Engineer: The target is a DUF5069 domain-containing protein from Verrucomicrobiota.

Target sequence: MSTTLEYKDLTKEAPRSPRERLGGYILLARAIDKGRATLAGKNGEYHFDCPLDNYLFGFKEVKGADVKALLEKGATDEEIVAWFNTNGATKTPEEIAEFGKNVEGYRPYDDPEKRDWFVGEATKSGLDPAKVTLFDWLEVDDKQSYQS

Starting binder: QKMTKEEAKKAYKSFSPTERRLLFRFFFTGSPSSDEELKKAYRRVIAKSSGSSSESSVSEEAAQRFLEVYQYFVYLFFGGSSEEEEQ

Structure prediction before any mutation:
Amino acid sequence: MSTTLEYKDLTKEAPRSPRERLGGYILLARAIDKGRATLAGKNGEYHFDCPLDNYLFGFKEVKGADVKALLEKGATDEEIVAWFNTNGATKTPEEIAEFGKNVEGYRPYDDPEKRDWFVGEATKSGLDPAKVTLFDWLEVDDKQSYQS
Amino acid sequence: QKMTKEEAKKAYKSFSPTERRLLFRFFFTGSPSSDEELKKAYRRVIAKSSGSSSESSVSEEAAQRFLEVYQYFVYLFFGGSSEEEEQ
């Protein structure tokens, strides 16, 4: 690739795990991968600024459009973290860690209103819905999306 | 006019396997940011799964129904019952 735009080709491999922290922020690494790929026209079936991405953006009170603008300018992972640290709502390291813990630990099976939906999808992915988090399912779905 | 909880559950139960998978993937792996682009992506997937290259073979009623179920699920997970925005 001779372009200056660095990206992961999401038609060929999954973005980083939703569990991965970048600067302490869960979901951020994944969102960056999706945004970069989108700008290169290589996002496949992944889309930047989806409902899950907006859980992080909402927590920090920033907009996906602002993050995309940083990516358009070629911001590195480190530059984006620095931007998150100084923009939007001020959050302590403890609040950032607690947000990550809560999001990572979410179990749709424990919520009666979401259980039936999750049971159907988790079972189709080969998982025991009573034993997994949403993020467990998402990691499996990522892998299964690239099975030939 | 948004679907009621009961209407959304009923509509979801009638979704094809392709529609159910797409709903889940739109929700957690990514969906287009506008309603019209979301319906367009839906049409593209449904047309491909039916062996058609034409998005227009998918009715507006089907695309709109899919969109409303998607919007209800967004509400269910992040809007109407979420305590996480107040943490």

Analyst: Every structure and binding effect here is a computational prediction, not a measurement.

Engineer: Is binding preserved with R25→Y, in the binder's helix 2?

Analyst: No, predicted binding is reduced. R25 forms salt bridges with the target's E45 and D141 and a hydrogen bond to its S145. Tyrosine lacks the charge for those bridges, a likely cause, though the variant can't be placed reliably. The parent sequence keeps R25.

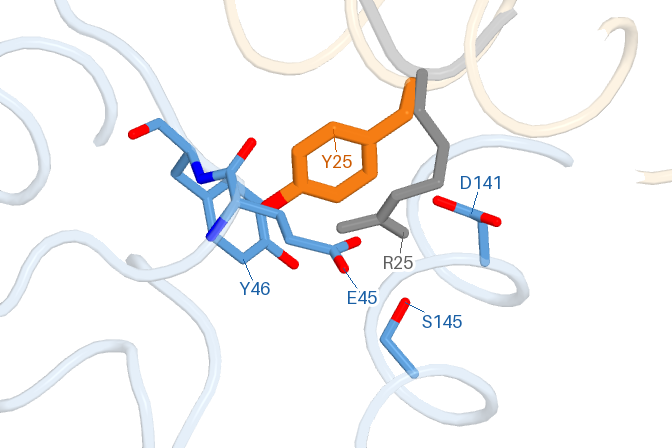
Binder mutation R25→Y, overlaid on the parent's pose near target E45, Y46, D141 and S145, with the old side chain gray, the new one orange and target residues blue. Only one of the repeated predictions is pictured each time, with dashes for its possible hydrogen bonds; the text goes by what most predictions agree on, which may be fewer bonds.

Engineer: Imagine a design differing only by P32→F, in a binder loop. How would its affinity compare?

Analyst: Predicted affinity is lower, so P32 stays. Proline rests against the target's H47 and may hold the loop in shape. Phenylalanine's contacts are unclear, because the modelled pose is uncertain.

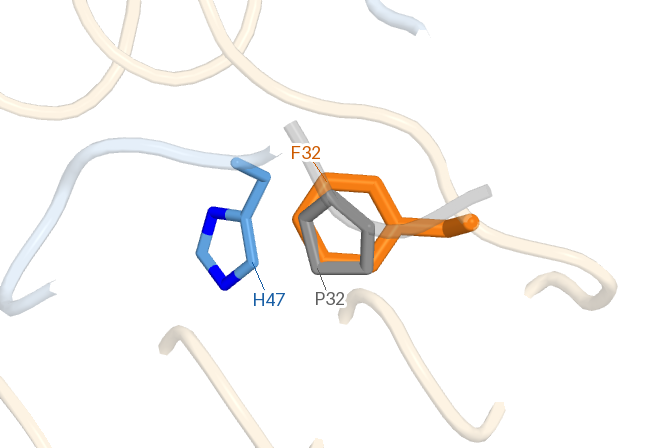
P32→F beside target H47.

Engineer: Does F73→M, in helix 4, keep, gain or lose binding?

Analyst: It's expected to keep it, and the parent sequence is unchanged. Either side chain lies against the target's W117. Binder F28 gains contact with target L52, while binder K5 loses its salt bridge to target E113.

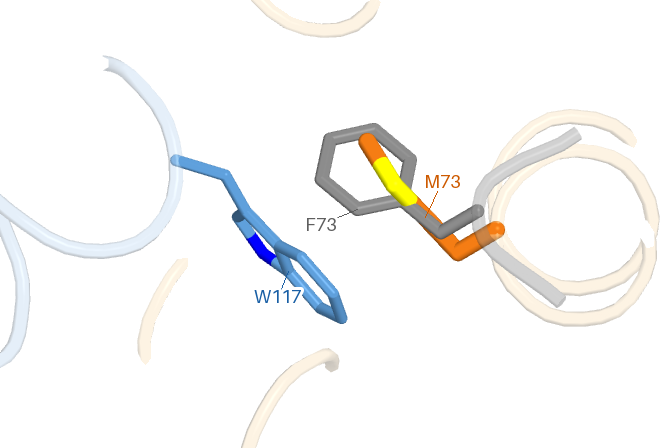
F73→M beside target W117.

Engineer: Is binding preserved with F27→V, in helix 2?

Analyst: Preserved and improved, in the prediction, so this becomes the parent sequence. Phenylalanine only grazes the target's C50, P51, L52 and W117, and valine just P51 and L52. Binder F78 now reaches target L52, though binder L76 leaves target E113. The smaller side chain may let its neighbors settle better.

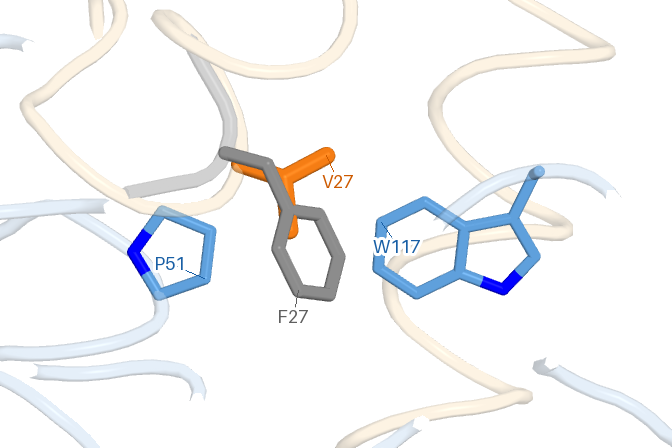
F27→V near target P51 and W117.

Engineer: How would affinity compare with S31→A, in the loop after helix 2?

Analyst: Predicted affinity is comparable, and S31 stays. Serine brushes the target's H47, C50 and P51, and alanine only H47, so the hydroxyl seems to contribute little.

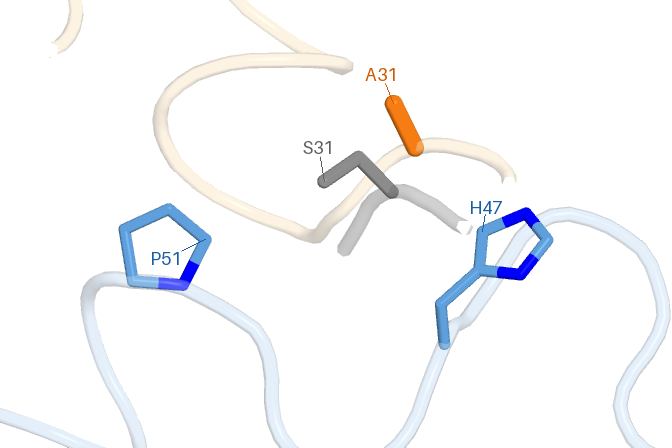
S31→A near target H47 and P51.

Engineer: Should F28→Y, in helix 2, keep, gain or lose binding?

Analyst: It's predicted to lose a great deal, so F28 stays. Both rings meet the target's L134, but binder K5 loses its bridge to target E113, and binder F77 its contact with target Y106. The added hydroxyl may fit poorly in these nonpolar surroundings and shift the binder.

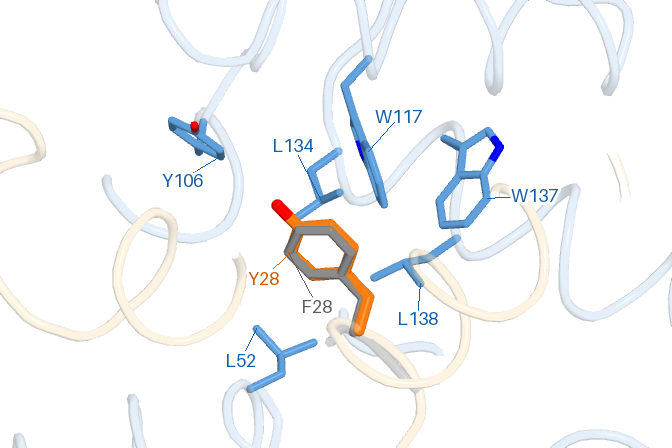
F28→Y among target L52, Y106, W117, L134, W137 and L138.

Engineer: Does binding survive F77→L, in helix 4?

Analyst: Predicted binding is reduced, and F77 stays. Phenylalanine touches the target's Y106, K114 and W117. Leucine keeps K114 and W117 but misses Y106, suggesting the ring's reach matters.

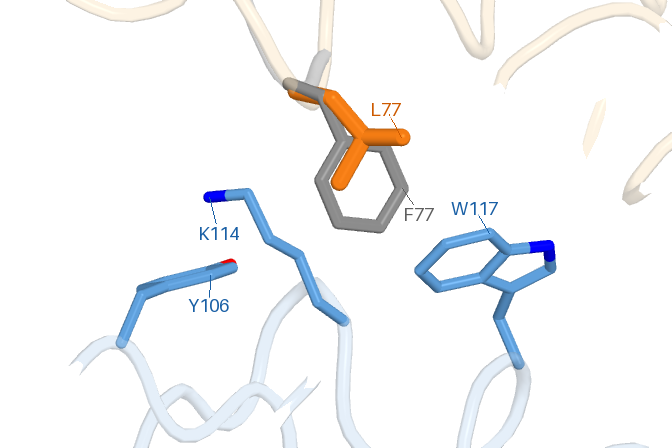
F77→L with target Y106, K114 and W117.

Engineer: Suppose the only mutation is T29→R, in helix 2. How does affinity compare?

Analyst: Predicted affinity is higher, making this the parent sequence. Threonine contacts the target's Y46, with a backbone hydrogen bond to its K34. Arginine keeps both and, on the target, adds a salt bridge to D141, hydrogen bonds to Y46 and S145, and contact with L138. Its long, positive side chain seems to suit this acidic patch. Binder P17 also gains a backbone hydrogen bond to target K124, though binder R25 loses its bridge to target E45.

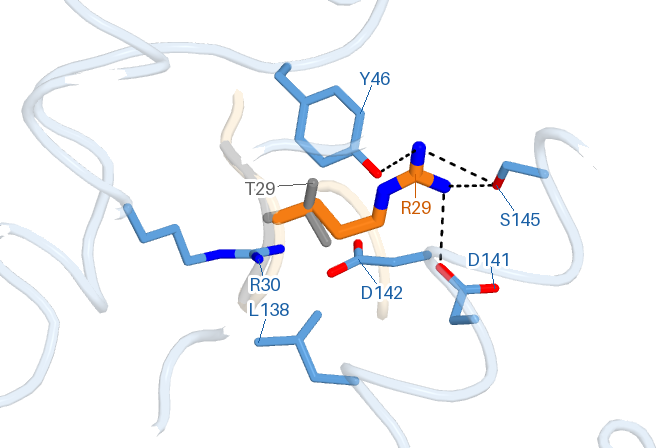
T29→R among target R30, Y46, L138, D141, D142 and S145.

Engineer: Does F24→I, in helix 2, keep, gain or lose binding?

Analyst: It's likely to keep it, by the prediction, and F24 stays. Isoleucine retains the target's W117, E121 and W137 but misses F118. The bond between binder P17 and target K124 goes, while binder R25 and R29 both bridge to target E45, perhaps compensating.

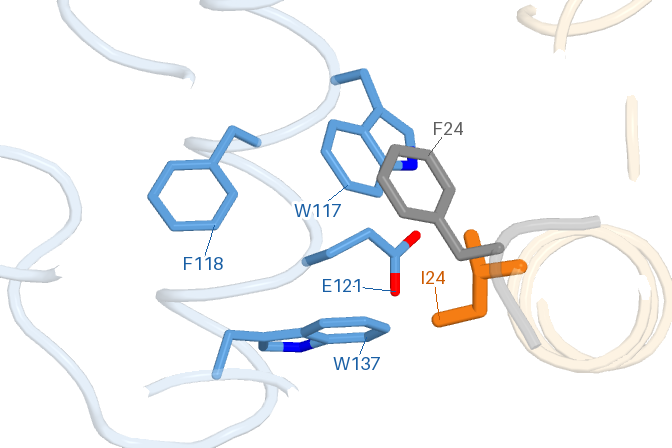
F24→I with target W117, F118, E121 and W137.

Engineer: Is binding preserved with R25→A?

Analyst: No, it's predicted to fall, so R25 stays. Arginine pairs with the target's D141 and hydrogen-bonds to its S145, whereas alanine makes no lasting contact. Binder R29 picks up target E45, but apparently can't replace its neighbor. Like tyrosine, alanine removes a charge this site seems to want.

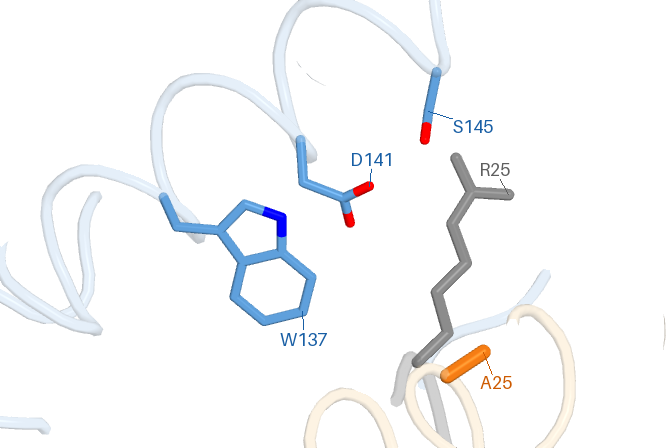
R25→A near target W137, D141 and S145.

Engineer: How would a design with F28→L compare in affinity?

Analyst: Predicted affinity is lower, and F28 stays. Leucine keeps phenylalanine's contacts with the target's L134 and W137 and adds L138, so contacts alone don't explain the drop. Given the tyrosine result, the site may prefer a flat, wholly nonpolar ring.

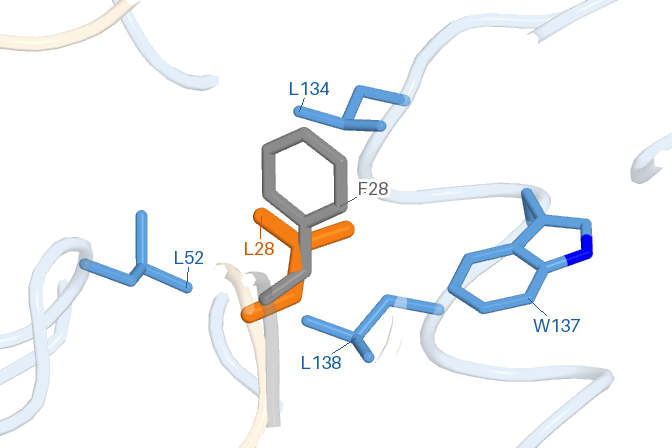
F28→L among target L52, L134, W137 and L138.

Engineer: Would R29→Y keep, gain or lose binding?

Analyst: A large loss is predicted, so R29 stays. Tyrosine still meets the target's Y46 and L138, and hydrogen-bonds to its D141, D142 and H47 backbone. But the D141 salt bridge and the bonds to target K34, Y46 and S145 disappear, and binder P32 leaves target H47. A rigid, neutral ring seems a poor substitute for a flexible, charged chain.

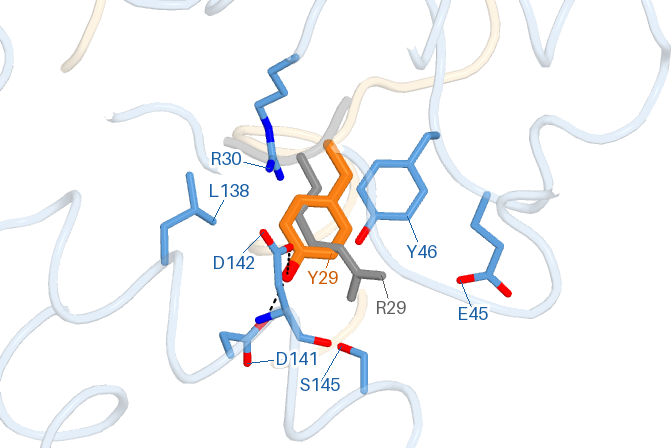
R29→Y among target R30, E45, Y46, L138, D141, D142 and S145.

Engineer: Is binding preserved with F73→M, now that the parent sequence carries V27 and R29?

Analyst: Preserved and improved, according to the prediction, and this becomes the parent sequence. Methionine still lies against the target's W117, and binder L23 and V69 now join it, perhaps because the flexible chain makes room. The same mutation made little difference earlier, so its value appears to depend on the surrounding sequence.

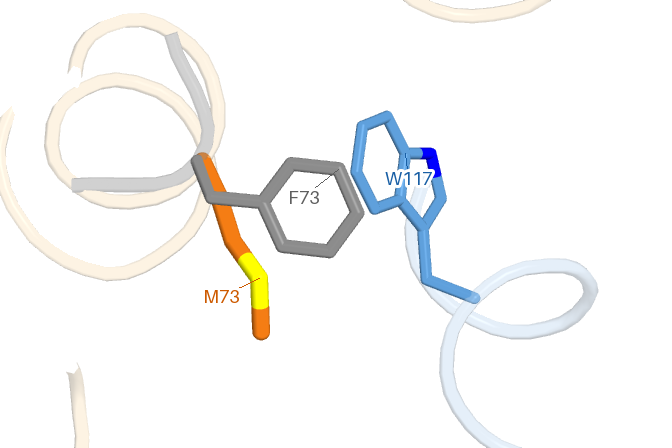
F73→M beside target W117.

Engineer: And how does affinity compare with S31→A in this parent sequence?

Analyst: It's predicted to be roughly unchanged, and S31 stays. Again, light contact with the target's H47 persists, while that with C50 and P51 goes.

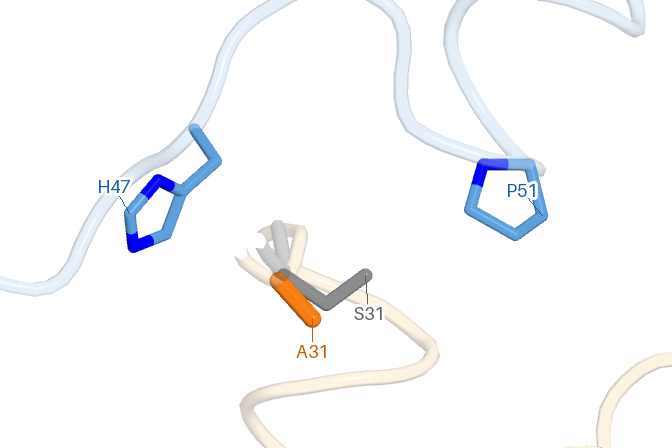
S31→A near target H47 and P51.

Engineer: Does S82→V, in the binder's tail, keep, gain or lose binding?

Analyst: It's expected to keep it, and S82 stays. Serine has no persistent target contact, and valine merely skims the target's N54, probably too lightly to matter.

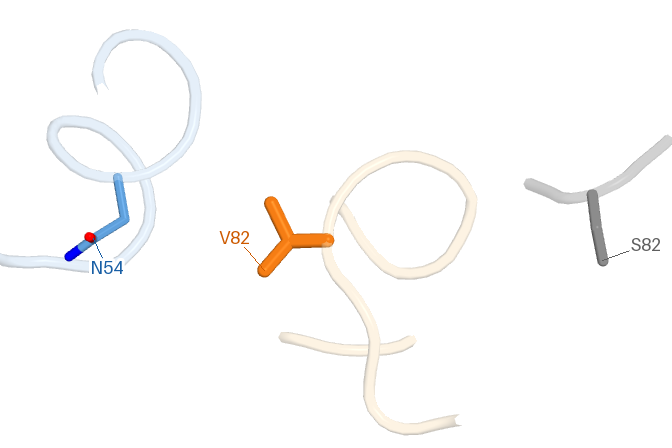
S82→V near target N54, with the old binder overlaid on the new pose.

Engineer: Is binding preserved with E55→P, in a binder loop?

Analyst: Yes, essentially preserved in the prediction, and E55 stays. Neither residue engages the target. Binder R21 gains a hydrogen bond to target S125 and a salt bridge to target D141, without a clear benefit.

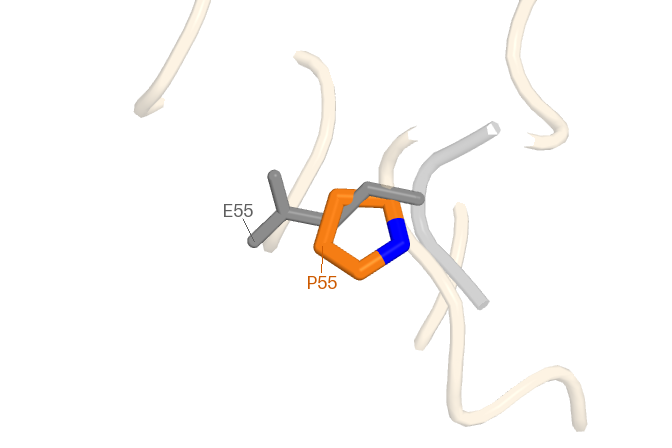
E55→P, with no target residue close enough to draw.

Engineer: Imagine changing only V27→K. How would affinity compare?

Analyst: Predicted affinity is far lower, so V27 stays. Both residues lightly touch the target's C50, P51 and L52, but with lysine, binder R29 loses contact with target L138. A long, charged chain beside this nonpolar patch is probably costly.

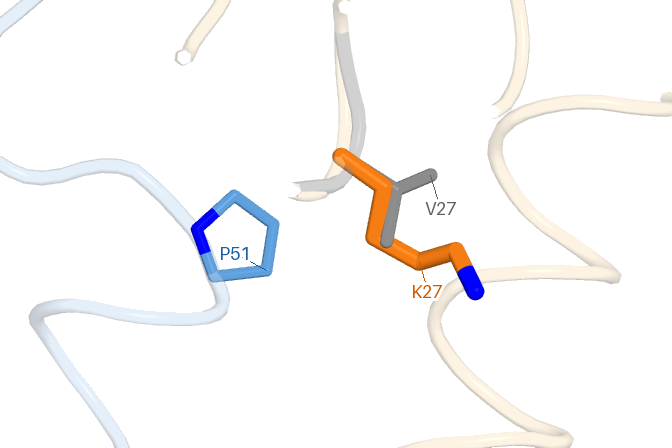
V27→K near target P51.

Engineer: Which design is best overall?

Analyst: The one combining F27→V, T29→R and F73→M. Its predicted binding is far better than the starting binder's, and its interface is modelled with confidence.

Final binder: QKMTKEEAKKAYKSFSPTERRLLFRFVFRGSPSSDEELKKAYRRVIAKSSGSSSESSVSEEAAQRFLEVYQYMVYLFFGGSSEEEEQ

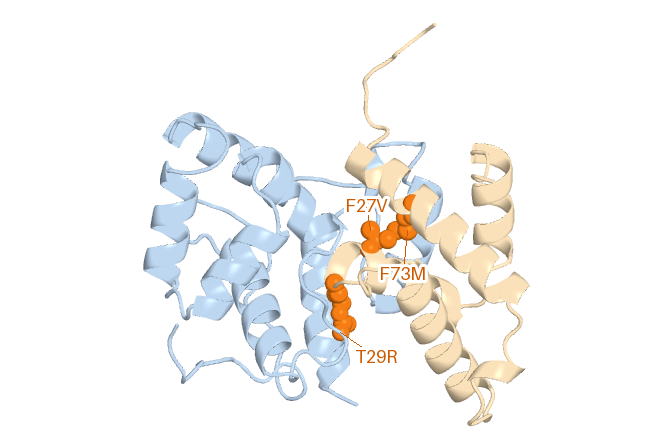
The final complex, with the target pale blue, the binder pale orange and the side chains that differ from the start as orange spheres.

Engineer: What does this target want from a binder?

Analyst: The predictions favor arginines at binder positions 25 and 29, facing the target's acidic patch around E45 and D141. They also favor nonpolar cover for target W117, supplied by binder residues including L23, F24, V69, M73 and L76. Isoleucine is tolerated at 24, and methionine helps at 73 once V27 and R29 are present.

On the binder, phenylalanine is preferred at 28, against target L134 and W137, and at 77, reaching target Y106. Position 27 does best small and nonpolar, and proline suits 32, beside target H47. Positions 31, 55 and 82 tolerate the mutations tried.

The predictions argue against removing either arginine's charge, putting lysine at 27 or phenylalanine at 32, adding a hydroxyl at 28, or trading the ring at 28 or 77 for leucine.